Redesigning a minibinder for the DsbD N-terminal domain

The target is a thiol:disulfide interchange protein DsbD N-terminal domain-containing protein from an Acidobacteriota bacterium, and the sequence used may be one domain of it. Its site consists of beta strands and nearby loops, mixing charged and hydrophobic side chains.

Target sequence: MRPFAAALIVLAPAAAMAISDHFAVSAAYVPPAKPRAAASVAVTFIANDPDVKINQEPAPRLKLDPEQSVLVDRQAPPAPLKGDSAGEPKYLDPSLPVAFPVALNPKAPKGEQPVKGTVTYFYCSKREGWCKKGSSEVAFTVAVP

Starting minibinder, 73 residues: QSRSTEITIPGPGGDLTIRLRRLPDGTLEAKINISDGFTPRPVPSDNDDDPDVMTFEVKRADGSKLRVTASLP

Structure prediction before any mutation:
């Protein structure tokens, strides 16, 4: 009795497809427009699916890496959000960034300083009847004068 | 290890079933059987930072509202 099982172990790598990549999330530091104005971190959601919308409430949250010392006020709520519709559940206008007030640490080193954080947000598809709670890591630079 | 649960919400028009699960990409999904009149919506809660918990509101066809907090086991 001879098994002819030549196990040709060809493990083709499964192509991992991004199945529900509804958004790309990015962040940028926005310095104060004038000396007394607050700085902000502007978070932008780039939608890949027009049926899927990000909720204005619960609002997106930004949590800066607790080990960074470039920005102060690392868990502030966003500035008031502008919605896009009357009479519907309130969703964000994806053409507008979400602004998180921050302050530059007076002792931050000068120059280009990397900062990381995590954005937590809610999004829904009314057509498909689901809501999701997700998070995305963001990275940006702060030009410290 | 199971990464889902089903939640039955009683109501004047009958029961509503909602499935809460962890998707392969790490997101927390709440999904309902779409019938009619139900519009579940996430709402703010003290537990919004907990990756296993979602709080949402259901508006029924008769205009009544129910607030539900659900968590994975």
């Amino acid at each position: 009795m001879r098994p002819f099982a030549a196990a040709l172990i060809v493990l083709a790598p499964a192509a991992a497809m991004a199945i529900s990549d509804h958004f790309a999330v990015s962040a940028a530091y926005v310095p104060p427009a004038k000396p007394r104005a607050a700085a902000s971190v502007a978070v932008t959601f780039i939608a890949n699916d027009p049926d899927v919308k990000i909720n204005q409430e619960p609002a997106p949250r930004l949590k800066l890496d607790p080990e960074q010392s470039v920005l102060v006020d690392r868990q502030a709520p966003p500035a008031p959000l502008k919605g896009d519709s009357a009479g519907e559940p309130k969703y964000l206008d994806p053409s507008l960034p979400v602004a998180f007030p921050v302050a530059l640490n007076p002792k931050a080193p000068k120059g280009e300083q990397p900062v990381k954080g995590t954005v937590t947000y809610f999004y829904c598809s009314k057509r498909e009847g689901w809501c999701k709670k997700g998070s995305s890591e963001v990275a940006f630079t702060v030009a410290v004068p | 290890q199971s990464r889902s649960t089903e939640i039955t919400i009683p109501g004047p028009g009958g029961d509503l079933t909602i499935r809460l699960r962890r998707l392969p990409d790490g997101t927390l999904e709440a999904k309902i059987n779409i019938s009619d009149g139900f519009t579940p919506r996430p709402v703010p809660s003290d537990n919004d930072d907990d990756p296993d918990v979602m709080t949402f509101e259901v508006k029924r066809a008769d205009g009544s509202k129910l607030r539900v907090t659900a968590s994975l086991p």

The binder's third strand pairs with a target strand, with backbone hydrogen bonds from Leu28, Ala30 and Ile32 to target Lys133, Cys131 and Gly129, respectively. Each trial changes the running best, initially this starting design, and residues are the binder's unless marked as the target's. Every structure and every gain, loss or neutral result is computed, not measured.

Trial 1 changes glutamate 29 to tyrosine and aspartate 49 to tyrosine, and is computed to be about neutral. Tyr29 lies against target Trp130 and Lys132, as glutamate does, while Tyr49 gives up a loop's salt bridge to target Arg61. A new hydrogen bond from Lys31 to the backbone of target Glu128 may compensate. The starting design stays.

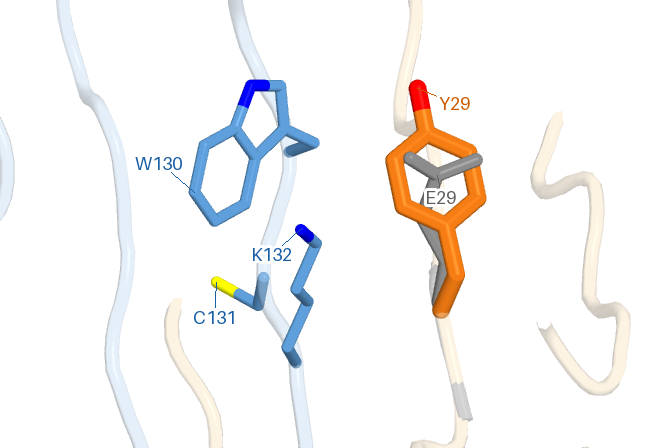
Glutamate 29 (gray) to tyrosine (orange), with target Trp130, Cys131 and Lys132 (blue). Each close-up shows one of several predicted models, with close polar atoms joined by dashes; only those that persist from model to model count as bonds in the text.

Trial 2 combines leucine 28 to aspartate, isoleucine 32 to phenylalanine and arginine 41 to asparagine. It is computed to be unfavorable and is dropped. Asp28 keeps its backbone bond but loses leucine's packing against target Lys133, whose long hydrocarbon stem may prefer a nonpolar neighbor. Phe32 gains contact with target Trp130, while Asn41 only grazes target Pro89, where arginine rests.

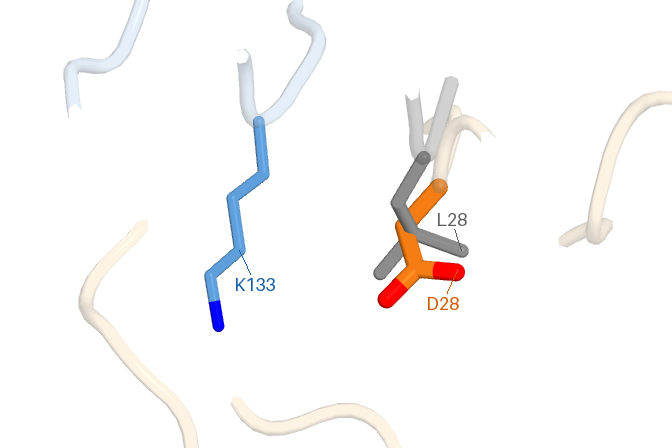
Leucine 28 to aspartate, beside target Lys133.

In trial 3, glutamate 29 to aspartate with aspartate 50 to isoleucine is computed to be unfavorable, so neither is kept. Ile50 retains a backbone bond to target Lys133, but the shorter Asp29 loses its packing against target Trp130 and Lys132. The binder shifts, and Ala30 loses its bond to target Cys131, suggesting poorer strand pairing.

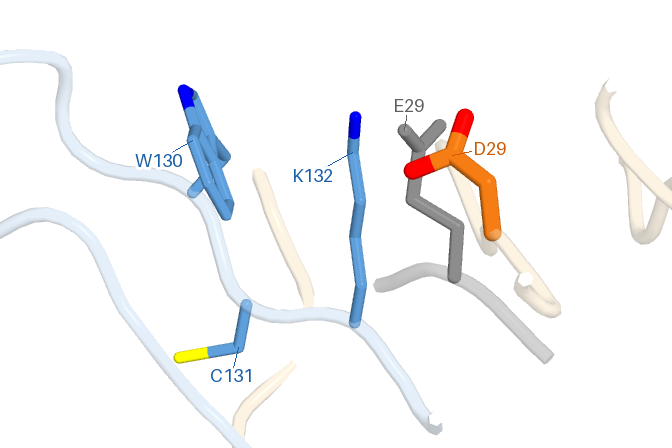
Glutamate 29 to aspartate, with target Trp130, Cys131 and Lys132.

Trial 4 changes isoleucine 32 to leucine, aspartate 48 to asparagine and methionine 54 to histidine. The set is computed to be strongly unfavorable and is discarded. In the running best, Asp48 lies against target Phe122, and Met54 against target Lys132 and Lys133. The variant cannot be placed reliably, so the cause remains open.

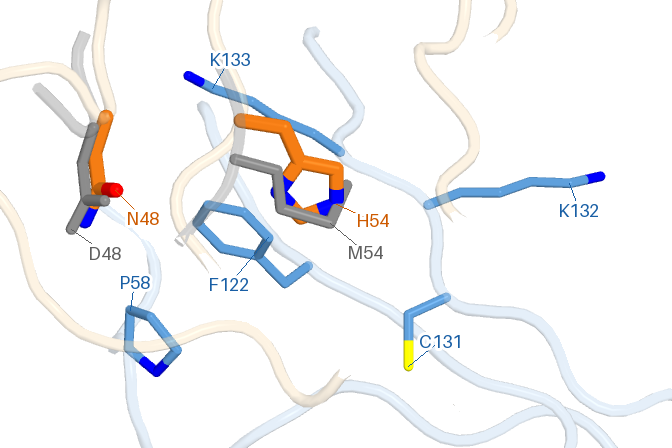
Aspartate 48 to asparagine and methionine 54 to histidine, near target Phe122, Lys132 and Lys133.

Trial 5, serine 35 to proline with aspartate 46 to lysine, is computed to be favorable and becomes the running best. Neither loop position touches the target steadily, before or after. Elsewhere Phe56 meets target Cys131, while Pro42 and Asp48 leave target Phe122. Proline may stiffen its loop, but the contacts do not explain the gain.

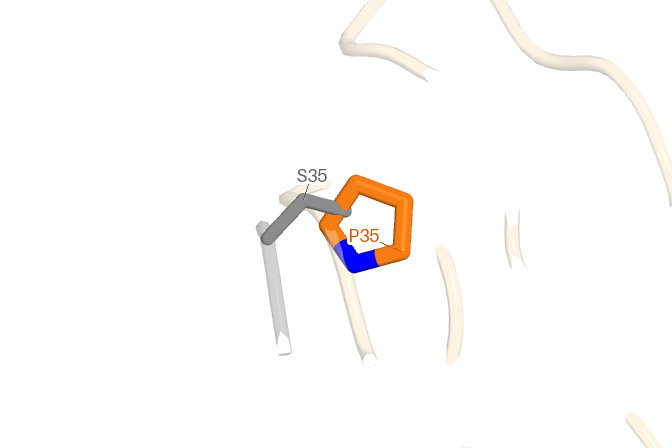
Serine 35 to proline, with the old binder overlaid on the new pose and no target residue nearby.

Trial 6 changes aspartate 25 to glutamate, leucine 28 to valine and arginine 41 to glutamine. Computed to be strongly unfavorable, it yields no dependable complex and is dropped. Neutral glutamine cannot keep the salt bridge that Arg41 now makes with target Glu57, and valine may fit target Lys133 less well than leucine.

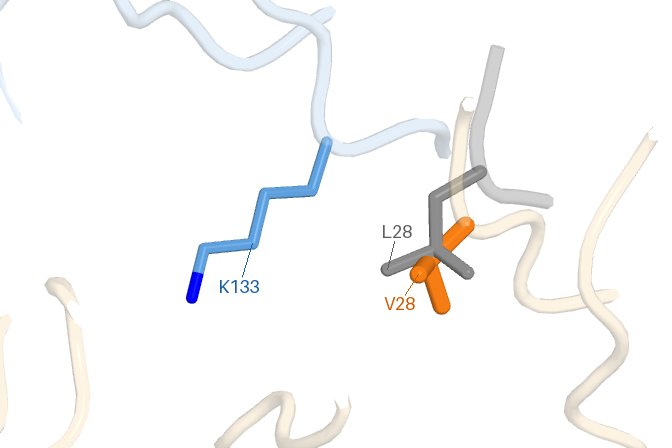
Leucine 28 to valine, beside target Lys133.

Trial 7 joins aspartate 25 to glutamate, alanine 30 to leucine and asparagine 47 to lysine in a variant computed to be unfavorable. Glu25 still holds a negative charge near target Asp21, Leu30 adds no packing to its backbone bond, and position 47 still only brushes target Lys133. The loss of Arg41's salt bridge and Phe56's contact may outweigh new contacts with target Lys126 and Trp130. Nothing carries forward.

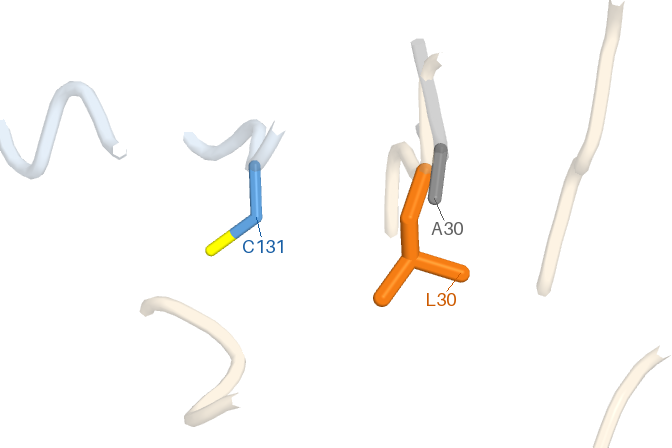
Alanine 30 to leucine, beside target Cys131.

In trial 8, threonine 27 to serine, leucine 28 to lysine and methionine 54 to serine are together computed to be strongly unfavorable and are discarded. No reliable placement emerges. Lys28 would put a positive charge beside target Lys133, and serine is probably too small to replace methionine along target Cys131 to Lys133.

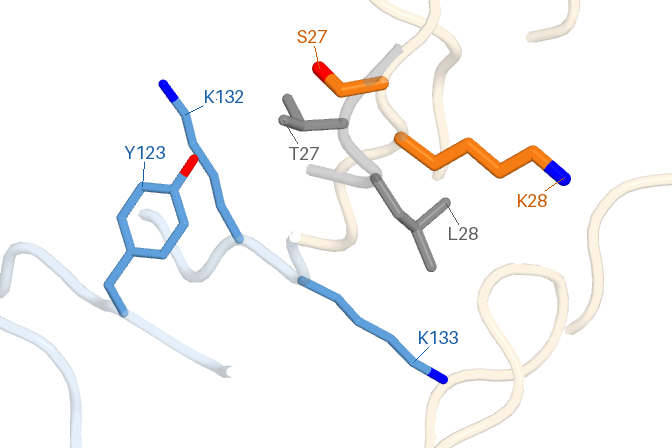
Leucine 28 to lysine and threonine 27 to serine, overlaid on the earlier pose with target Tyr123, Lys132 and Lys133.

Trial 9 changes alanine 30 to valine, aspartate 49 to glutamate and phenylalanine 56 to leucine, and is computed to be strongly unfavorable. Val30 gains packing against target Cys131 as Leu56 loses it, and Glu49 keeps the bridge to target Arg61. Arg41 loses its salt bridge, as in trial 7, so bulk at position 30 may disturb the surrounding fit. The running best stands.

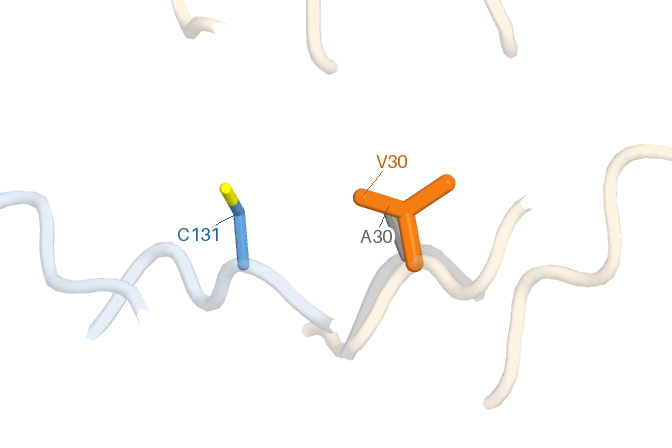
Alanine 30 to valine, beside target Cys131.

Trial 10, arginine 41 to histidine with proline 44 to leucine, is computed to be unfavorable and is set aside. Histidine, shorter and mostly uncharged, rests against target Pro89 instead of pairing with target Glu57. Leu44 keeps proline's contact with target Pro58 but also leaves that glutamate, a double loss that may explain the decline.

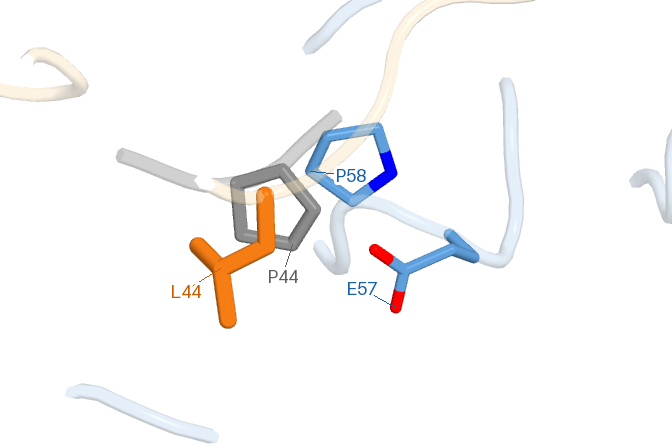
Proline 44 to leucine, with target Glu57 and Pro58.

Trial 11 changes aspartate 25 to asparagine, arginine 41 to histidine and aspartate 48 to tryptophan. The result is computed to be unfavorable and is not kept. Asn25 removes a like charge near target Asp21, and Trp48 preserves contacts with target Arg61 and Lys133. However, positions 41 and 49 both lose their salt bridges, which probably costs more.

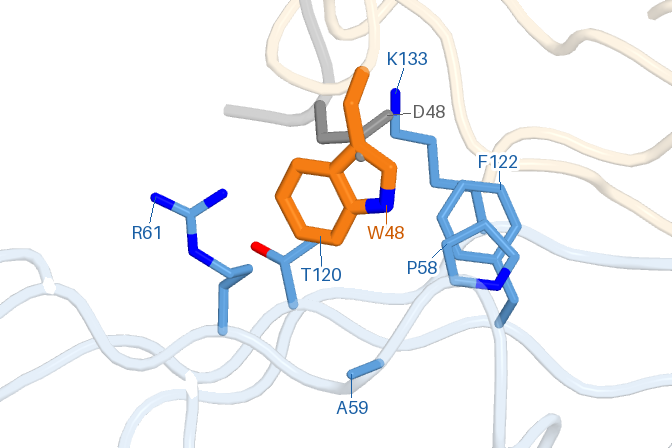
Aspartate 48 to tryptophan, near target Pro58, Arg61, Phe122 and Lys133.

In trial 12, leucine 28 to glutamine, isoleucine 32 to lysine and proline 44 to lysine are jointly computed to be strongly unfavorable and are dropped. The binder's position becomes uncertain. Polar groups replace nonpolar ones, plausibly spoiling the packing of position 28 against target Lys133 and position 44 against target Pro58.

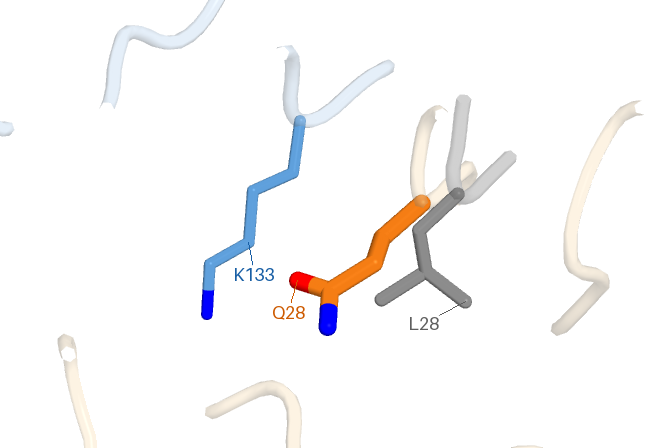
Leucine 28 to glutamine, overlaid on the earlier pose beside target Lys133.

Trial 13 changes glutamate 29 to arginine, alanine 30 to glutamate and proline 42 to glycine. Computed to be strongly unfavorable, it gives no trustworthy arrangement and is discarded. Glycine removes the ring that sits against target Pro58, Cys124 and Cys131. Arg29 may also repel target Lys132, and Glu30 may bury a charge.

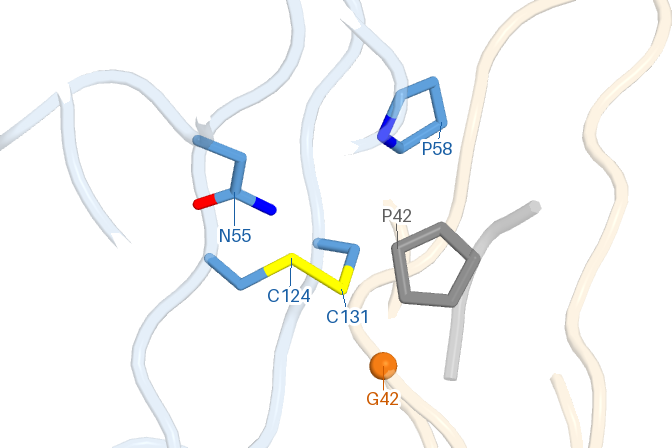
Proline 42 to glycine, overlaid on the earlier pose with target Asn55, Pro58, Cys124 and Cys131.

Trial 14 combines threonine 27 to isoleucine, isoleucine 34 to glutamate and proline 42 to valine. It is computed to be favorable and becomes the running best. Ile27 turns a glancing contact with target Lys132 into packing, and loop position 34, previously free, forms a salt bridge with target Lys126. In the fourth strand, Val42 keeps target Pro58 and Cys131 while trading target Cys124 for Phe122. Isoleucine and valine suit both strands and nonpolar surfaces, though no single change can take the credit.

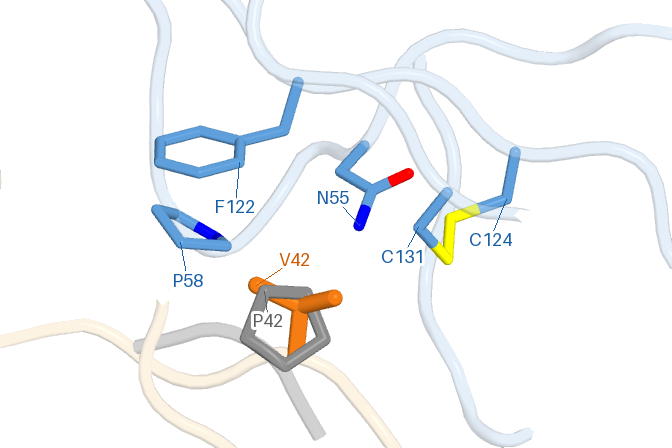
Proline 42 to valine, among target Pro58, Phe122, Cys124 and Cys131.

Trial 15, aspartate 48 to glutamate with methionine 54 to phenylalanine, is computed to make little difference. The longer Glu48 adds a salt bridge to target Arg61 and contact with target Pro58, while Phe54 extends to target Phe122 and Lys133. These extra contacts bring no clear predicted benefit, and the running best stays.

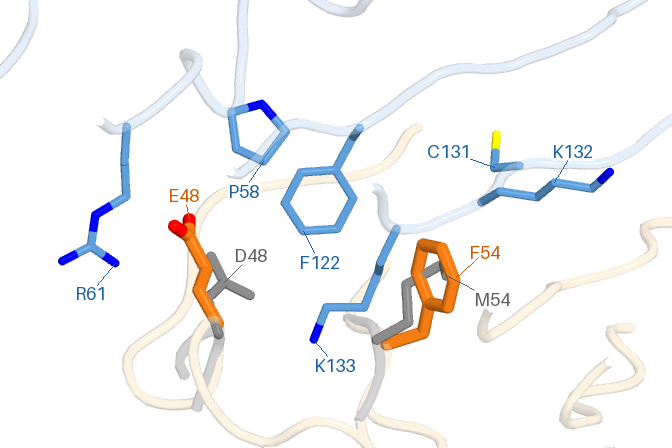
Aspartate 48 to glutamate and methionine 54 to phenylalanine, with the old binder overlaid on the new pose near target Arg61, Phe122 and Lys133.

Trial 16 changes leucine 28 to isoleucine, valine 42 to isoleucine and proline 44 to glycine, and is computed to be strongly unfavorable. Ile42 keeps valine's partners, but Ile28 holds target Lys133 only through the backbone, and Gly44 scarcely reaches target Glu57 and Pro58. Lost packing and a looser loop are plausible causes. The changes are dropped.

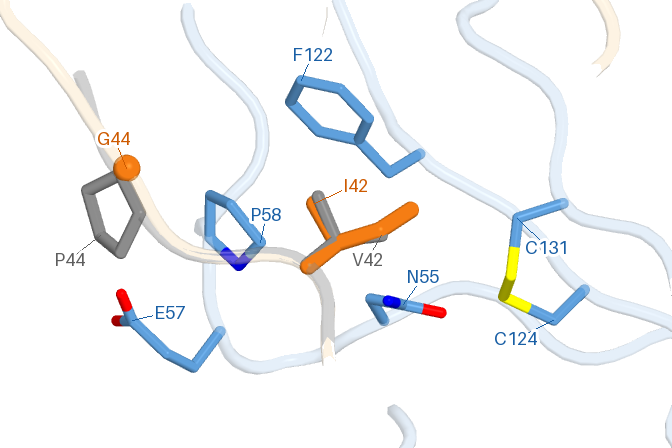
Valine 42 to isoleucine and proline 44 to glycine, with the old binder overlaid on the new pose near target Glu57, Pro58 and Phe122.

In trial 17, arginine 22 to proline, asparagine 47 to tyrosine and alanine 61 to proline are together computed to be favorable, giving a new running best. Positions 22 and 61 have no steady target contact before or after, and Tyr47, like asparagine, only skims target Lys133. Asp49 gains a salt bridge to target Lys63, so the benefit may be indirect.

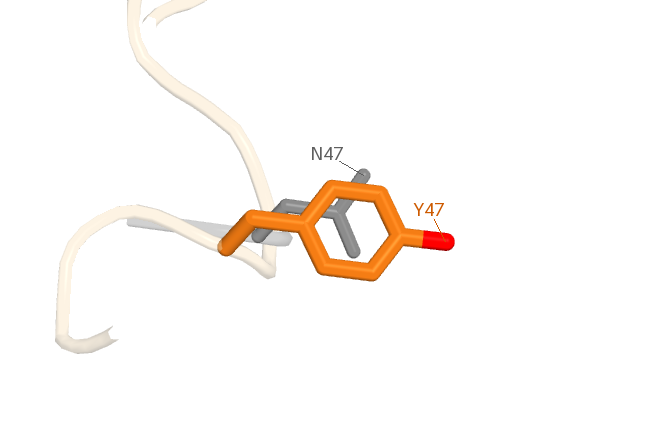
Asparagine 47 to tyrosine, with no target residue close enough to draw.

Trial 18 changes leucine 28 to tyrosine, aspartate 49 to tyrosine and methionine 54 to valine. The set is computed to be strongly unfavorable and is discarded, with no credible complex to inspect. Tyr49 cannot keep the salt bridges to target Arg61 and Lys63, and a ring at position 28 may crowd target Lys133.

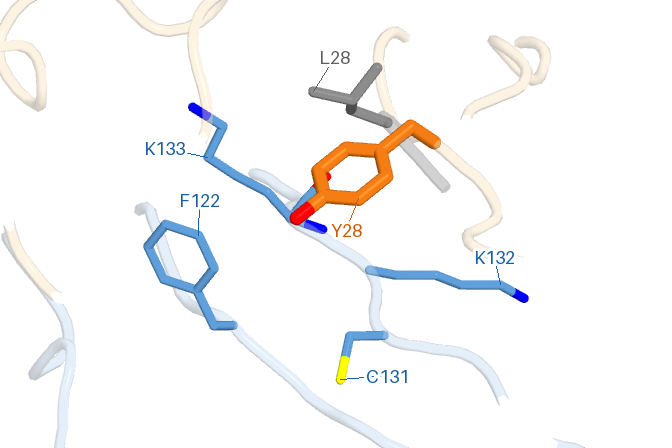
Leucine 28 to tyrosine, overlaid on the earlier pose with target Phe122, Cys131, Lys132 and Lys133.

Trial 19, with leucine 28 to phenylalanine, valine 43 to asparagine and aspartate 48 to glutamate, is computed to be strongly unfavorable and is dropped. The binder again has no reliable placement. Glu48 is tolerated in trial 15, so suspicion falls more on Phe28 or Asn43, although Val43 only grazes target Pro58.

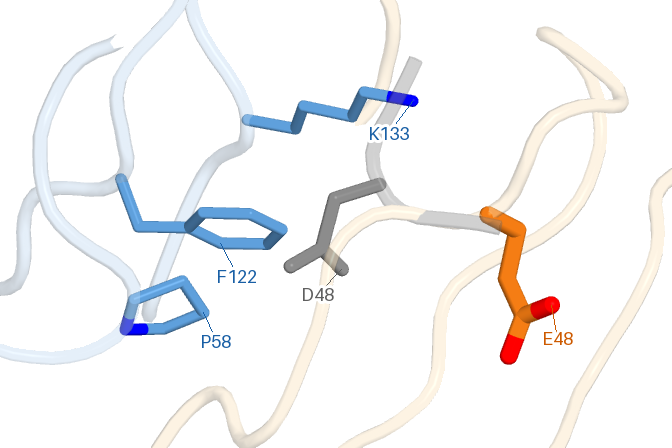
Aspartate 48 to glutamate, with target Pro58, Phe122 and Lys133.

The overall best is the design from trial 17, which also carries the changes of trials 5 and 14. It is computed to be far more favorable than the start, with a confidently predicted interface.

Final sequence: QSRSTEITIPGPGGDLTIRLRPLPDGILEAKINEPDGFTPRVVPSKYDDDPDVMTFEVKRPDGSKLRVTASLP

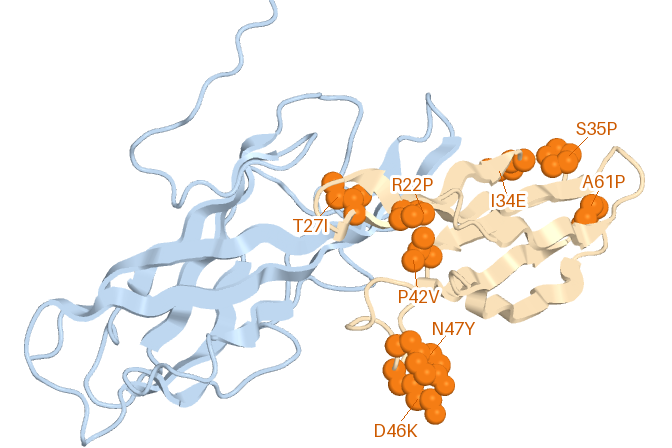
The final complex, with the target pale blue, the binder pale orange and the changed side chains as orange spheres.

The predictions favor a binder that pairs its backbone at positions 28, 30 and 32 with target Lys133, Cys131 and Gly129. They favor leucine at 28 and a small alanine at 30, since every replacement fares worse, though always alongside other changes. Nonpolar side chains at 23, 27 and 54 lie against target Lys132, valine at 42 covers the patch of target Pro58, Phe122 and Cys131, and proline at 44 rests on target Glu57 and Pro58.

Around this core, the predictions favor Arg41 opposite target Glu57 and Asp49 opposite target Arg61 and Lys63, with the backbone at 48, 50 and 53 bonding to target Lys133. They argue against charged or aromatic residues at 28, bulk at 30, glycine at 42 or 44, and removing the positive charge at 41.